Biochemist: The target is a bacterial flavodoxin domain-containing protein.

Target sequence: MNALVLYDSLGGNTEKVARRIHDTLTAGGVASELIKVAEDTELDMYAYDILCLGSPVIAWGPTNNMRDFVMKKLRAYHKDHIKPSAPLRPGKFAISFCTYSGTHIGEMEATPLTKWFSAFTAHLGCQILGEWNVVGEFHNMEDVNVNGRLGDIRGRPNDADLLEIENRVKGLLAGIAAWKG

Starting minibinder: SNIYEIVNNPYAQQQALQVLVQIIYKGDGMSDDKEAQKLLEQMQKAFDNGDDDKFLKLFKKLAKVLRERRR

Predicted starting complex, target first:
């Protein structure tokens, strides 16, 4: 069983989450690849049993590199893999993750992005097993990190946030293992 | 990676239940399996009640049922 952890990160918050997902998958015996998306990234998304996609929230959406990657893949896959109705691929799974500050409206800042990732991986025939919105501080913005909707988010994601992610990955693998035998 | 880590953490329990819901109710060939569905419902109730010992026992039993159905 193999996995892809594909992410983008600007200030390092999403990288911390992606690395904890990857490390936990590897410790659980999954052959995991950890890849930060770039303009020249080339991947076969259909080569993986588990897809983990993540980005910081930028105006309720992904980074430009991640958006461009996803759109390129949808165009490339449309004719031969997706059309006419995105067939379900049993045993192919996805999770979606992001980091967000939630300063104005809390988790609602984030849910459009993880839903957008899930819509993409569903087009690839994946069953969606999680949408994980993780709080992360604005770098160099201490005033908004204390007084926003979620209160004091300084130092987030912290060790407790990352431990929560680790436990979600362990539960994911235990559920899949129960099914696969 | 093991079932003992699941029993002691609600995030791991919740995620495992979410996977099993997808397999049992939305996967091919399991929609008619009343034993698996009943065990999953009992696991959900054990999770909701915080009964970790019962959750573990039901998870082991369901895992055995699913393995037997695949073979």
């Amino acid at each position: 069983m193999n996995a892809l952890v594909l992410y983008d990160s600007l200030g390092g918050n999403t990288e911390k989450v992606a690395r904890r997902i990857h490390d936990t998958l590897t410790a659980g015996g999954v052959a995991s690849e950890l890849i930060k998306v770039a303009e020249d990234t080339e991947l076969d998304m259909y080569a993986y049993d588990i897809l983990c996609l993540g980005s910081p929230v930028i105006a309720w959406g992904p980074t430009n590199n991640m958006r461009d990657f996803v759109m390129k893949k949808l165009r490339a896959y449309h004719k031969d893999h997706i059309k006419p109705s995105a067939p379900l691929r049993p045993g192919k799974f996805a999770i979606s993750f992001c980091t967000y500050s939630g300063t104005h409206i809390g988790e609602m800042e984030a849910t459009p992005l993880t839903k957008w990732f899930s819509a993409f991986t569903a087009h690839l025939g994946c069953q969606i097993l999680g949408e994980w919105n993780v709080v992360g501080e604005f770098h160099n913005m201490e005033d908004v990190n204390v007084n926003g909707r979620l209160g004091d988010i300084r130092g987030r994601p912290n060790d407790a946030d990352l431990l929560e992610i680790e436990n979600r990955v362990k539960g994911l693998l235990a559920g899949i293992a129960a099914w696969k035998g | 990676s093991n079932i003992y880590e699941i029993v002691n953490n609600p995030y791991a329990q919740q995620q495992a239940l979410q996977v099993l819901v997808q397999i049992i109710y939305k996967g091919d060939g399991m929609s008619d399996d009343k034993e698996a569905q009943k065990l999953l419902e009992q696991m959900q109730k054990a999770f909701d009640n915080g009964d970790d010992d019962k959750f573990l026992k039901l998870f082991k039993k369901l895992a055995k049922v699913l393995r037997e159905r695949r073979r």

All structures and binding outcomes here are computed predictions, not measurements.

The first round changes binder glutamine 18 to lysine and arginine 67 to lysine. What happens?

Structural biologist: Predicted binding is much weaker than for the starting design. Lys18 rests against target Leu129, which glutamine only grazed, but Lys67 nearly loses arginine's contact with target Gly181. Binder Tyr11 also leaves target Arg168. Lysine's shorter reach at 67 may matter, though neither replacement is isolated.

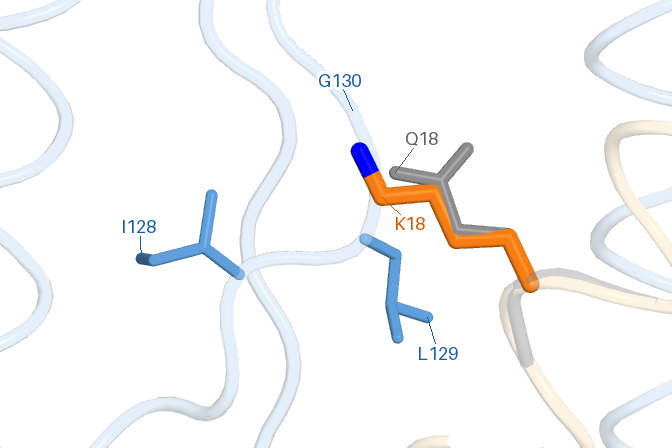
Glutamine 18 to lysine near target Leu129 and Gly130, with the old side chain gray, the new one orange and target residues blue. The close-ups each come from a single predicted structure, whose polar contacts are dashed; the text counts only contacts that most of the models share.

Biochemist: What about alanine 12 to isoleucine with leucine 66 to valine?

Structural biologist: That comes out far behind in the prediction. Ile12 adds target Lys170 to its Asn167 contact, while Val66 loses a faint touch on target Ala178. Binder Gln15 loses its hydrogen bonds to target Trp132 and the Leu129 backbone, so added bulk at 12 may shift their shared helix.

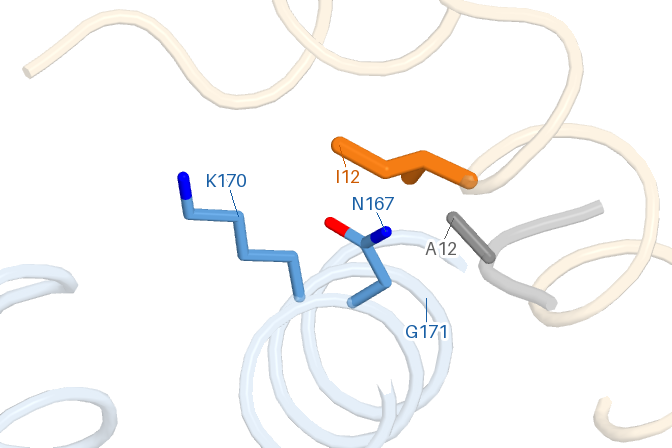
Alanine 12 to isoleucine beside target Asn167, Lys170 and Gly171.

Biochemist: And glutamine 18 to lysine with valine 19 to isoleucine?

Structural biologist: Predicted binding is weaker. Lys18 makes no lasting contact. Ile19 keeps target Leu129, Leu172 and Gly175 but trades Ile176 for Gly171. Binder Asn9 and Tyr11 lose their original contacts while others form, leaving the cause unclear.

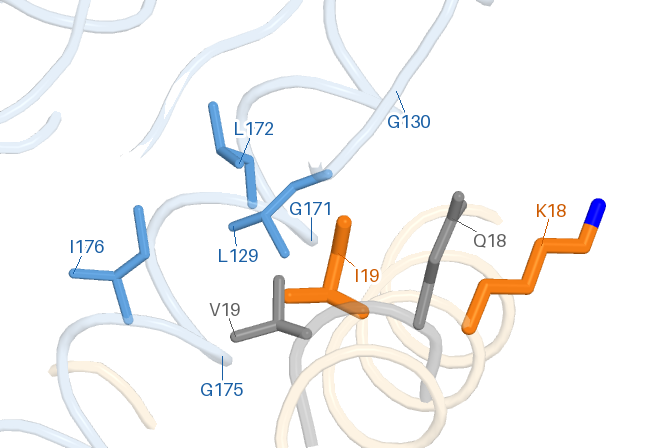
Valine 19 to isoleucine and glutamine 18 to lysine, with target Leu129, Leu172 and Gly175.

Biochemist: How do leucine 66 to valine and arginine 70 to isoleucine fare?

Structural biologist: They fall far behind in the prediction. Both new side chains lie against target Trp179, but arginine's packing and backbone hydrogen bond with target Lys180 disappear. An isoleucine side chain cannot donate that bond, which plausibly contributes.

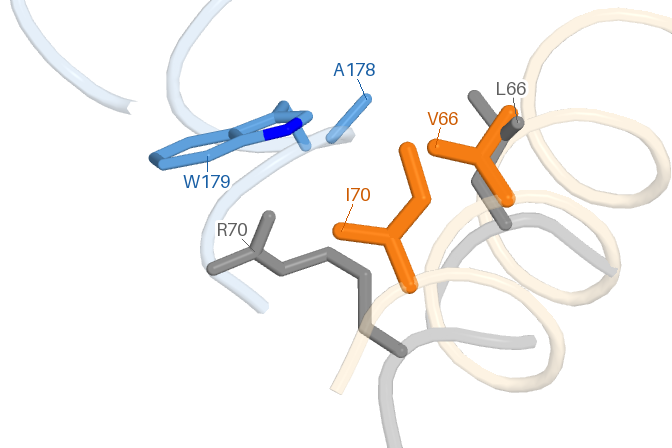
Arginine 70 to isoleucine and leucine 66 to valine near target Ala178 and Trp179, with the old binder overlaid on the new pose.

Biochemist: Suppose arginine 70 to isoleucine comes with alanine 12 to glutamate?

Structural biologist: Binding is predicted to be much weaker. The binder cannot be placed reliably, so its new contacts are unknown. Possible costs are a larger, charged group where alanine met target Asn167, and the removal of arginine's hydrogen bond.

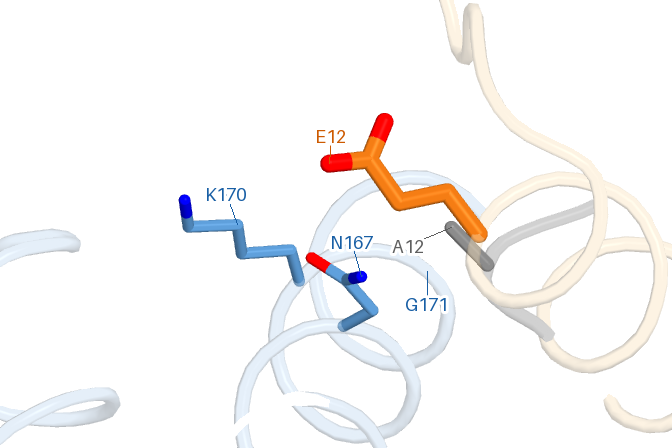
Alanine 12 to glutamate with target Asn167, Lys170 and Gly171.

Biochemist: What of leucine 20 to glutamine and arginine 67 to asparagine?

Structural biologist: The prediction puts them far behind, again without a trustworthy pose. Leu20 brushed target Gly175 and Ala178, a nonpolar patch that probably suits an amide poorly. Asparagine may also be too short to reach target Gly181.

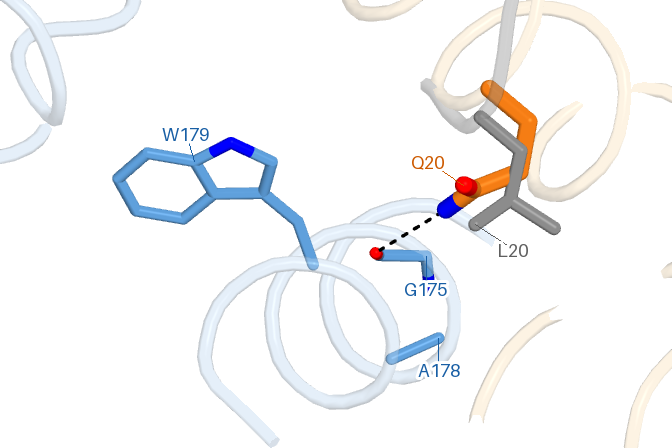
Leucine 20 to glutamine near target Gly175, Ala178 and Trp179.

Biochemist: And tyrosine 4 to threonine with valine 19 to isoleucine?

Structural biologist: This pair comes out ahead in the prediction and becomes the running best. Position 4 has no steady contact either way, and Ile19 keeps valine's packing on target Leu129, Leu172 and Gly175. Binder Asn2 now hydrogen-bonds to the target's Gly28 backbone, and binder Ile3 meets target Ala177 and Ala178, although binder Asn9 and Tyr11 lose contacts. Since Ile19 fell behind with a different partner, Thr4 may be helping the first helix settle onto the target.

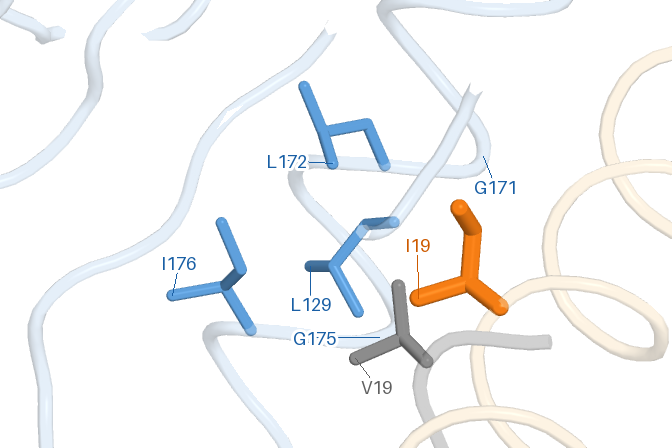
Valine 19 to isoleucine among target Leu129, Leu172 and Gly175.

Biochemist: From that design, what do asparagine 2 to serine and alanine 63 to serine do?

Structural biologist: They make predicted binding much weaker. The shorter Ser2 loses both the bond to target Gly28 and contact with Leu173. Ser63 stays on target Ala178 and adds a hydrogen bond to its backbone, which may not repay the cost of stripping water from a hydroxyl.

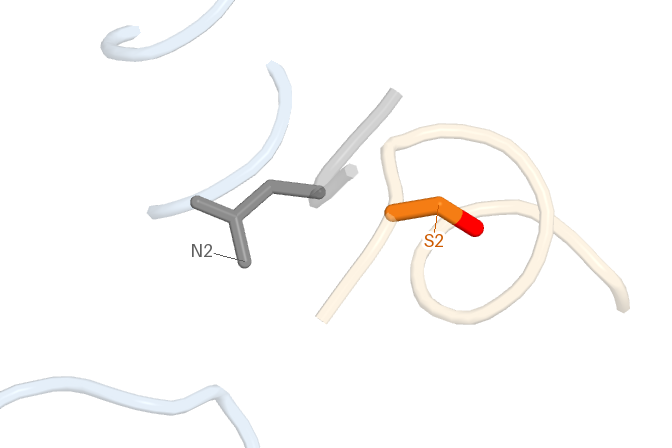
Asparagine 2 to serine, with the old binder overlaid on the new pose.

Biochemist: How about isoleucine 23 to valine and leucine 66 to phenylalanine?

Structural biologist: That round ends far behind in the prediction. Both positions keep their contacts, including target Trp179, and Val23 adds target Phe93. However, binder Asn2 lets go and Ile3 leaves target Ala177, while binder Asn9 and Tyr11 regain their starting contacts. The binder seems to slip back toward its original seating.

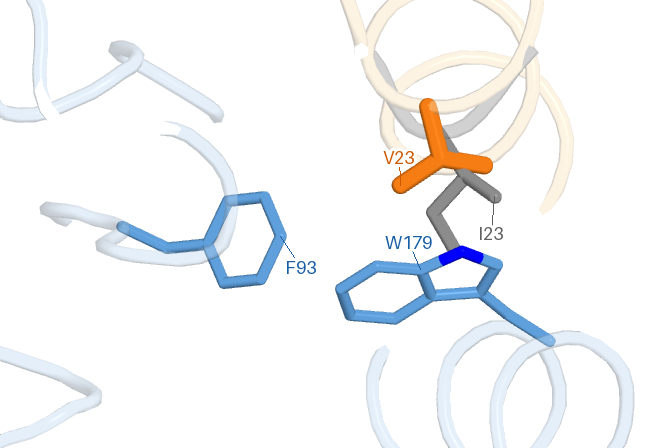
Isoleucine 23 to valine beside target Phe93 and Trp179, with the old binder overlaid on the new pose.

Biochemist: What happens with alanine 12 to asparagine and alanine 16 to lysine?

Structural biologist: Predicted binding is far weaker, and no dependable pose emerges. Ala16 sat against target Gly171, which Ala12 also skimmed. Glycine lets helices approach closely, so a long lysine probably lacks room.

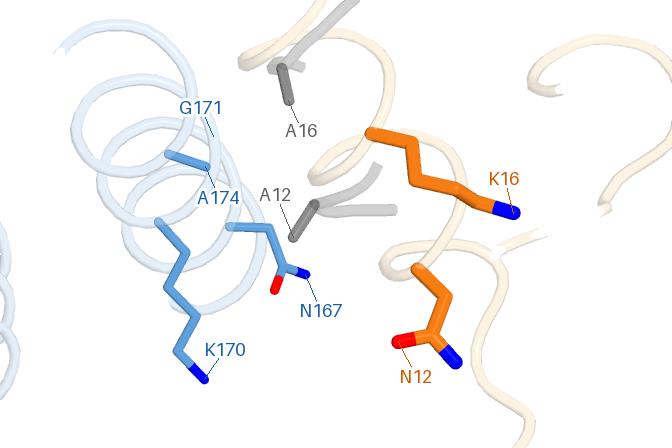
Alanine 12 to asparagine and alanine 16 to lysine near target Asn167 and Gly171, with the variant overlaid on the earlier pose.

Biochemist: And aspartate 28 to glutamate with phenylalanine 59 to methionine?

Structural biologist: They come out behind in the prediction. Glu28 still meets target Leu88, and Met59 still covers target Ala174 and Ala178, but binder Leu66 leaves Ala178. A rigid ring may support this patch better than a flexible chain.

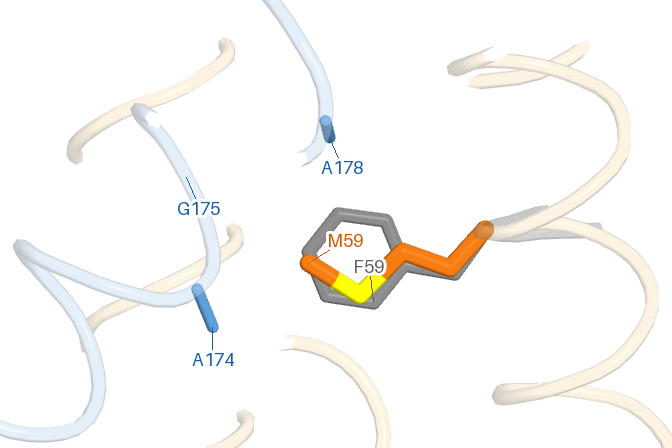
Phenylalanine 59 to methionine with target Ala174, Gly175 and Ala178.

Biochemist: What follows from isoleucine 23 to serine and glycine 27 to glutamine?

Structural biologist: Much weaker predicted binding. Position 27 still only grazes target Gln127. Ser23 remains against target Trp179 but offers less nonpolar surface. As with valine there, binder Asn2 and Ile3 lose contacts, suggesting that Ile23 helps set the binder's orientation.

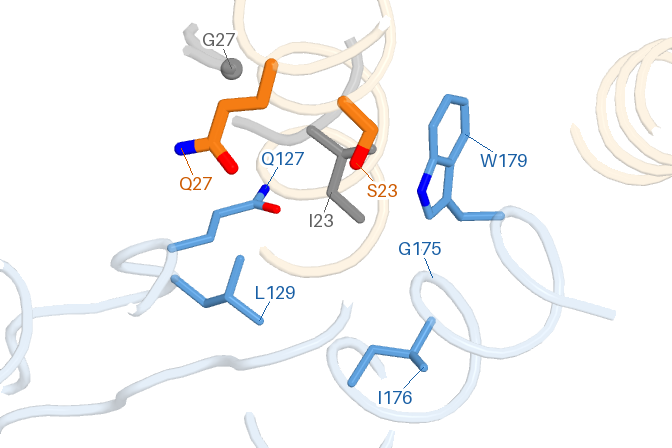
Isoleucine 23 to serine and glycine 27 to glutamine near target Gln127, Leu129 and Trp179.

Biochemist: How do glutamine 18 to lysine and leucine 20 to methionine fare?

Structural biologist: Predicted binding is stronger, and both join the running best. Position 18 has no stable target contact before or after. Met20 keeps leucine's contact with target Gly175 and extends to Ala178, which binder Leu66 gives up. Methionine's longer, flexible nonpolar chain is the likelier contributor, though it is not tested alone.

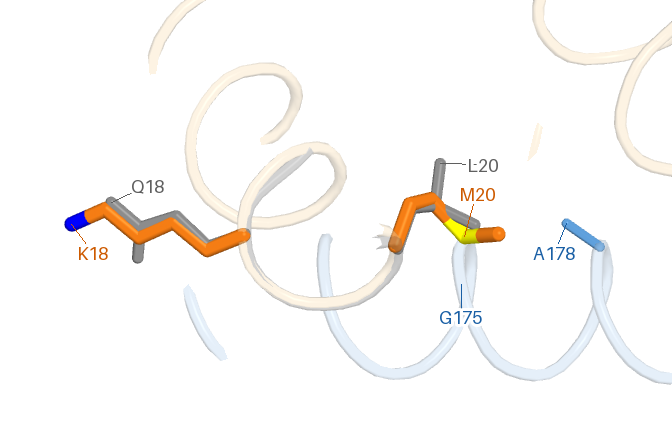
Leucine 20 to methionine and glutamine 18 to lysine, with target Gly175 and Ala178.

Biochemist: What about asparagine 8 to glutamine with leucine 58 to alanine?

Structural biologist: In the prediction, it trails the running best by a wide margin. Neither position holds the target before or after, yet binder Ile3 leaves target Ala174 and binder Ala16 leaves target Gly171. An altered loop or looser binder core could be responsible.

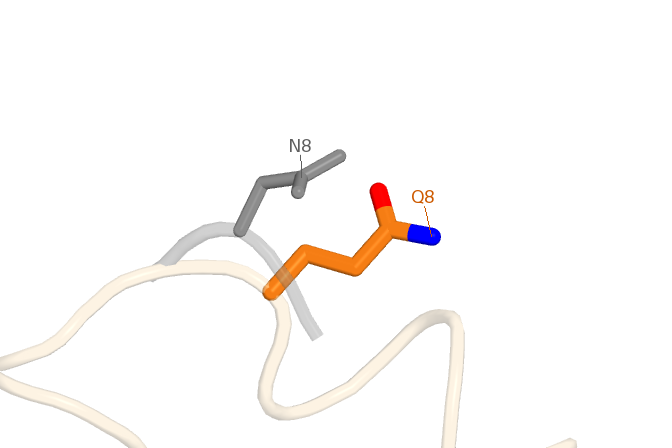
Asparagine 8 to glutamine in the binder.

Biochemist: And asparagine 8 to glutamine with lysine 54 to alanine?

Structural biologist: Predicted binding is again much weaker. These positions also stay off the target, but binder Asn2 loses its contacts and Ile3 leaves target Ala178. The shared replacement suggests, without proving, that the Asn8 loop positions the first helix.

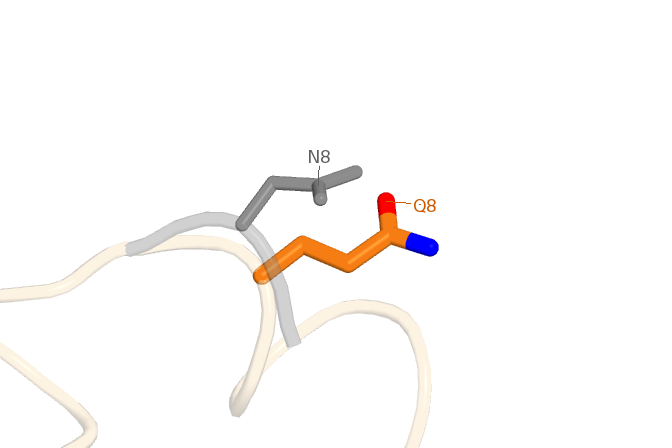
Asparagine 8 to glutamine in close-up.

Biochemist: What do isoleucine 3 to methionine and arginine 71 to alanine do?

Structural biologist: They land far behind in the prediction. Ile3 covered target Ala174, Ala177 and Ala178, whereas Met3 holds none of them, and binder Asn2 loses its bond to target Gly28. Position 71 has no steady contact in either form. A compact, branched side chain probably fits these alanines better.

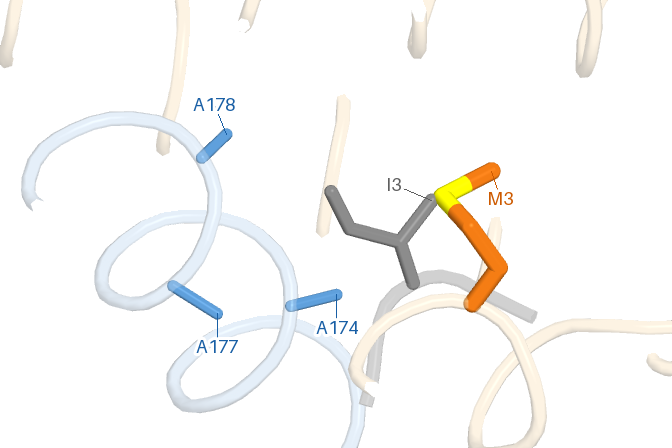
Isoleucine 3 to methionine beside target Ala174, Ala177 and Ala178.

Biochemist: Which design is best overall?

Structural biologist: The one carrying tyrosine 4 to threonine, glutamine 18 to lysine, valine 19 to isoleucine and leucine 20 to methionine. It comes out far ahead of the start in the prediction, with a confidently modelled interface.

Final sequence: SNITEIVNNPYAQQQALKIMVQIIYKGDGMSDDKEAQKLLEQMQKAFDNGDDDKFLKLFKKLAKVLRERRR

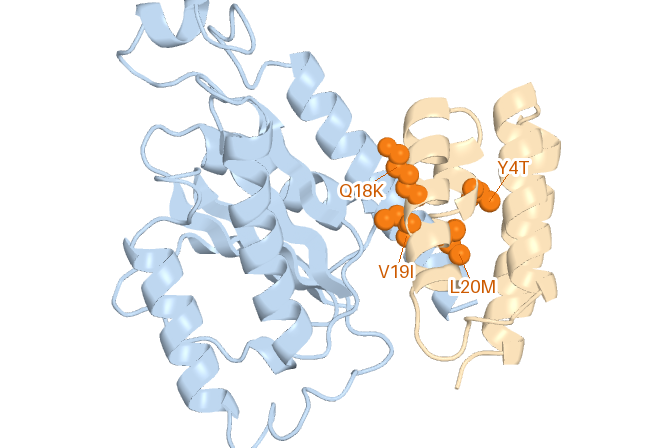
The final complex, with the target pale blue, the binder pale orange and side chains that differ from the start as orange spheres.

Biochemist: So what does this target want from a binder?

Structural biologist: The predictions favor close nonpolar packing over the small residues of a target helix: Gly171, Ala174, Gly175, Ala177 and Ala178. The binder supplies branched Ile3, flexible Met20, aromatic Phe59, and small Ala16 and Ala63. Alongside, its Ile19 meets target Leu129 and Leu172, and its Ile23 meets target Trp179. At the edges, they favor hydrogen-bond donors that reach the target's backbone: binder Asn2 to Gly28, and binder Arg70 to Lys180.

Because replacements came in pairs, individual preferences remain inferences. In the binder, the predictions disfavor larger residues at 12 and 16, polar ones at 20, 23 and 63, and shorter ones at 2, 23, 67 and 70. They also favor keeping Thr4, Asn8 and Leu66, which may help seat the helices against the target.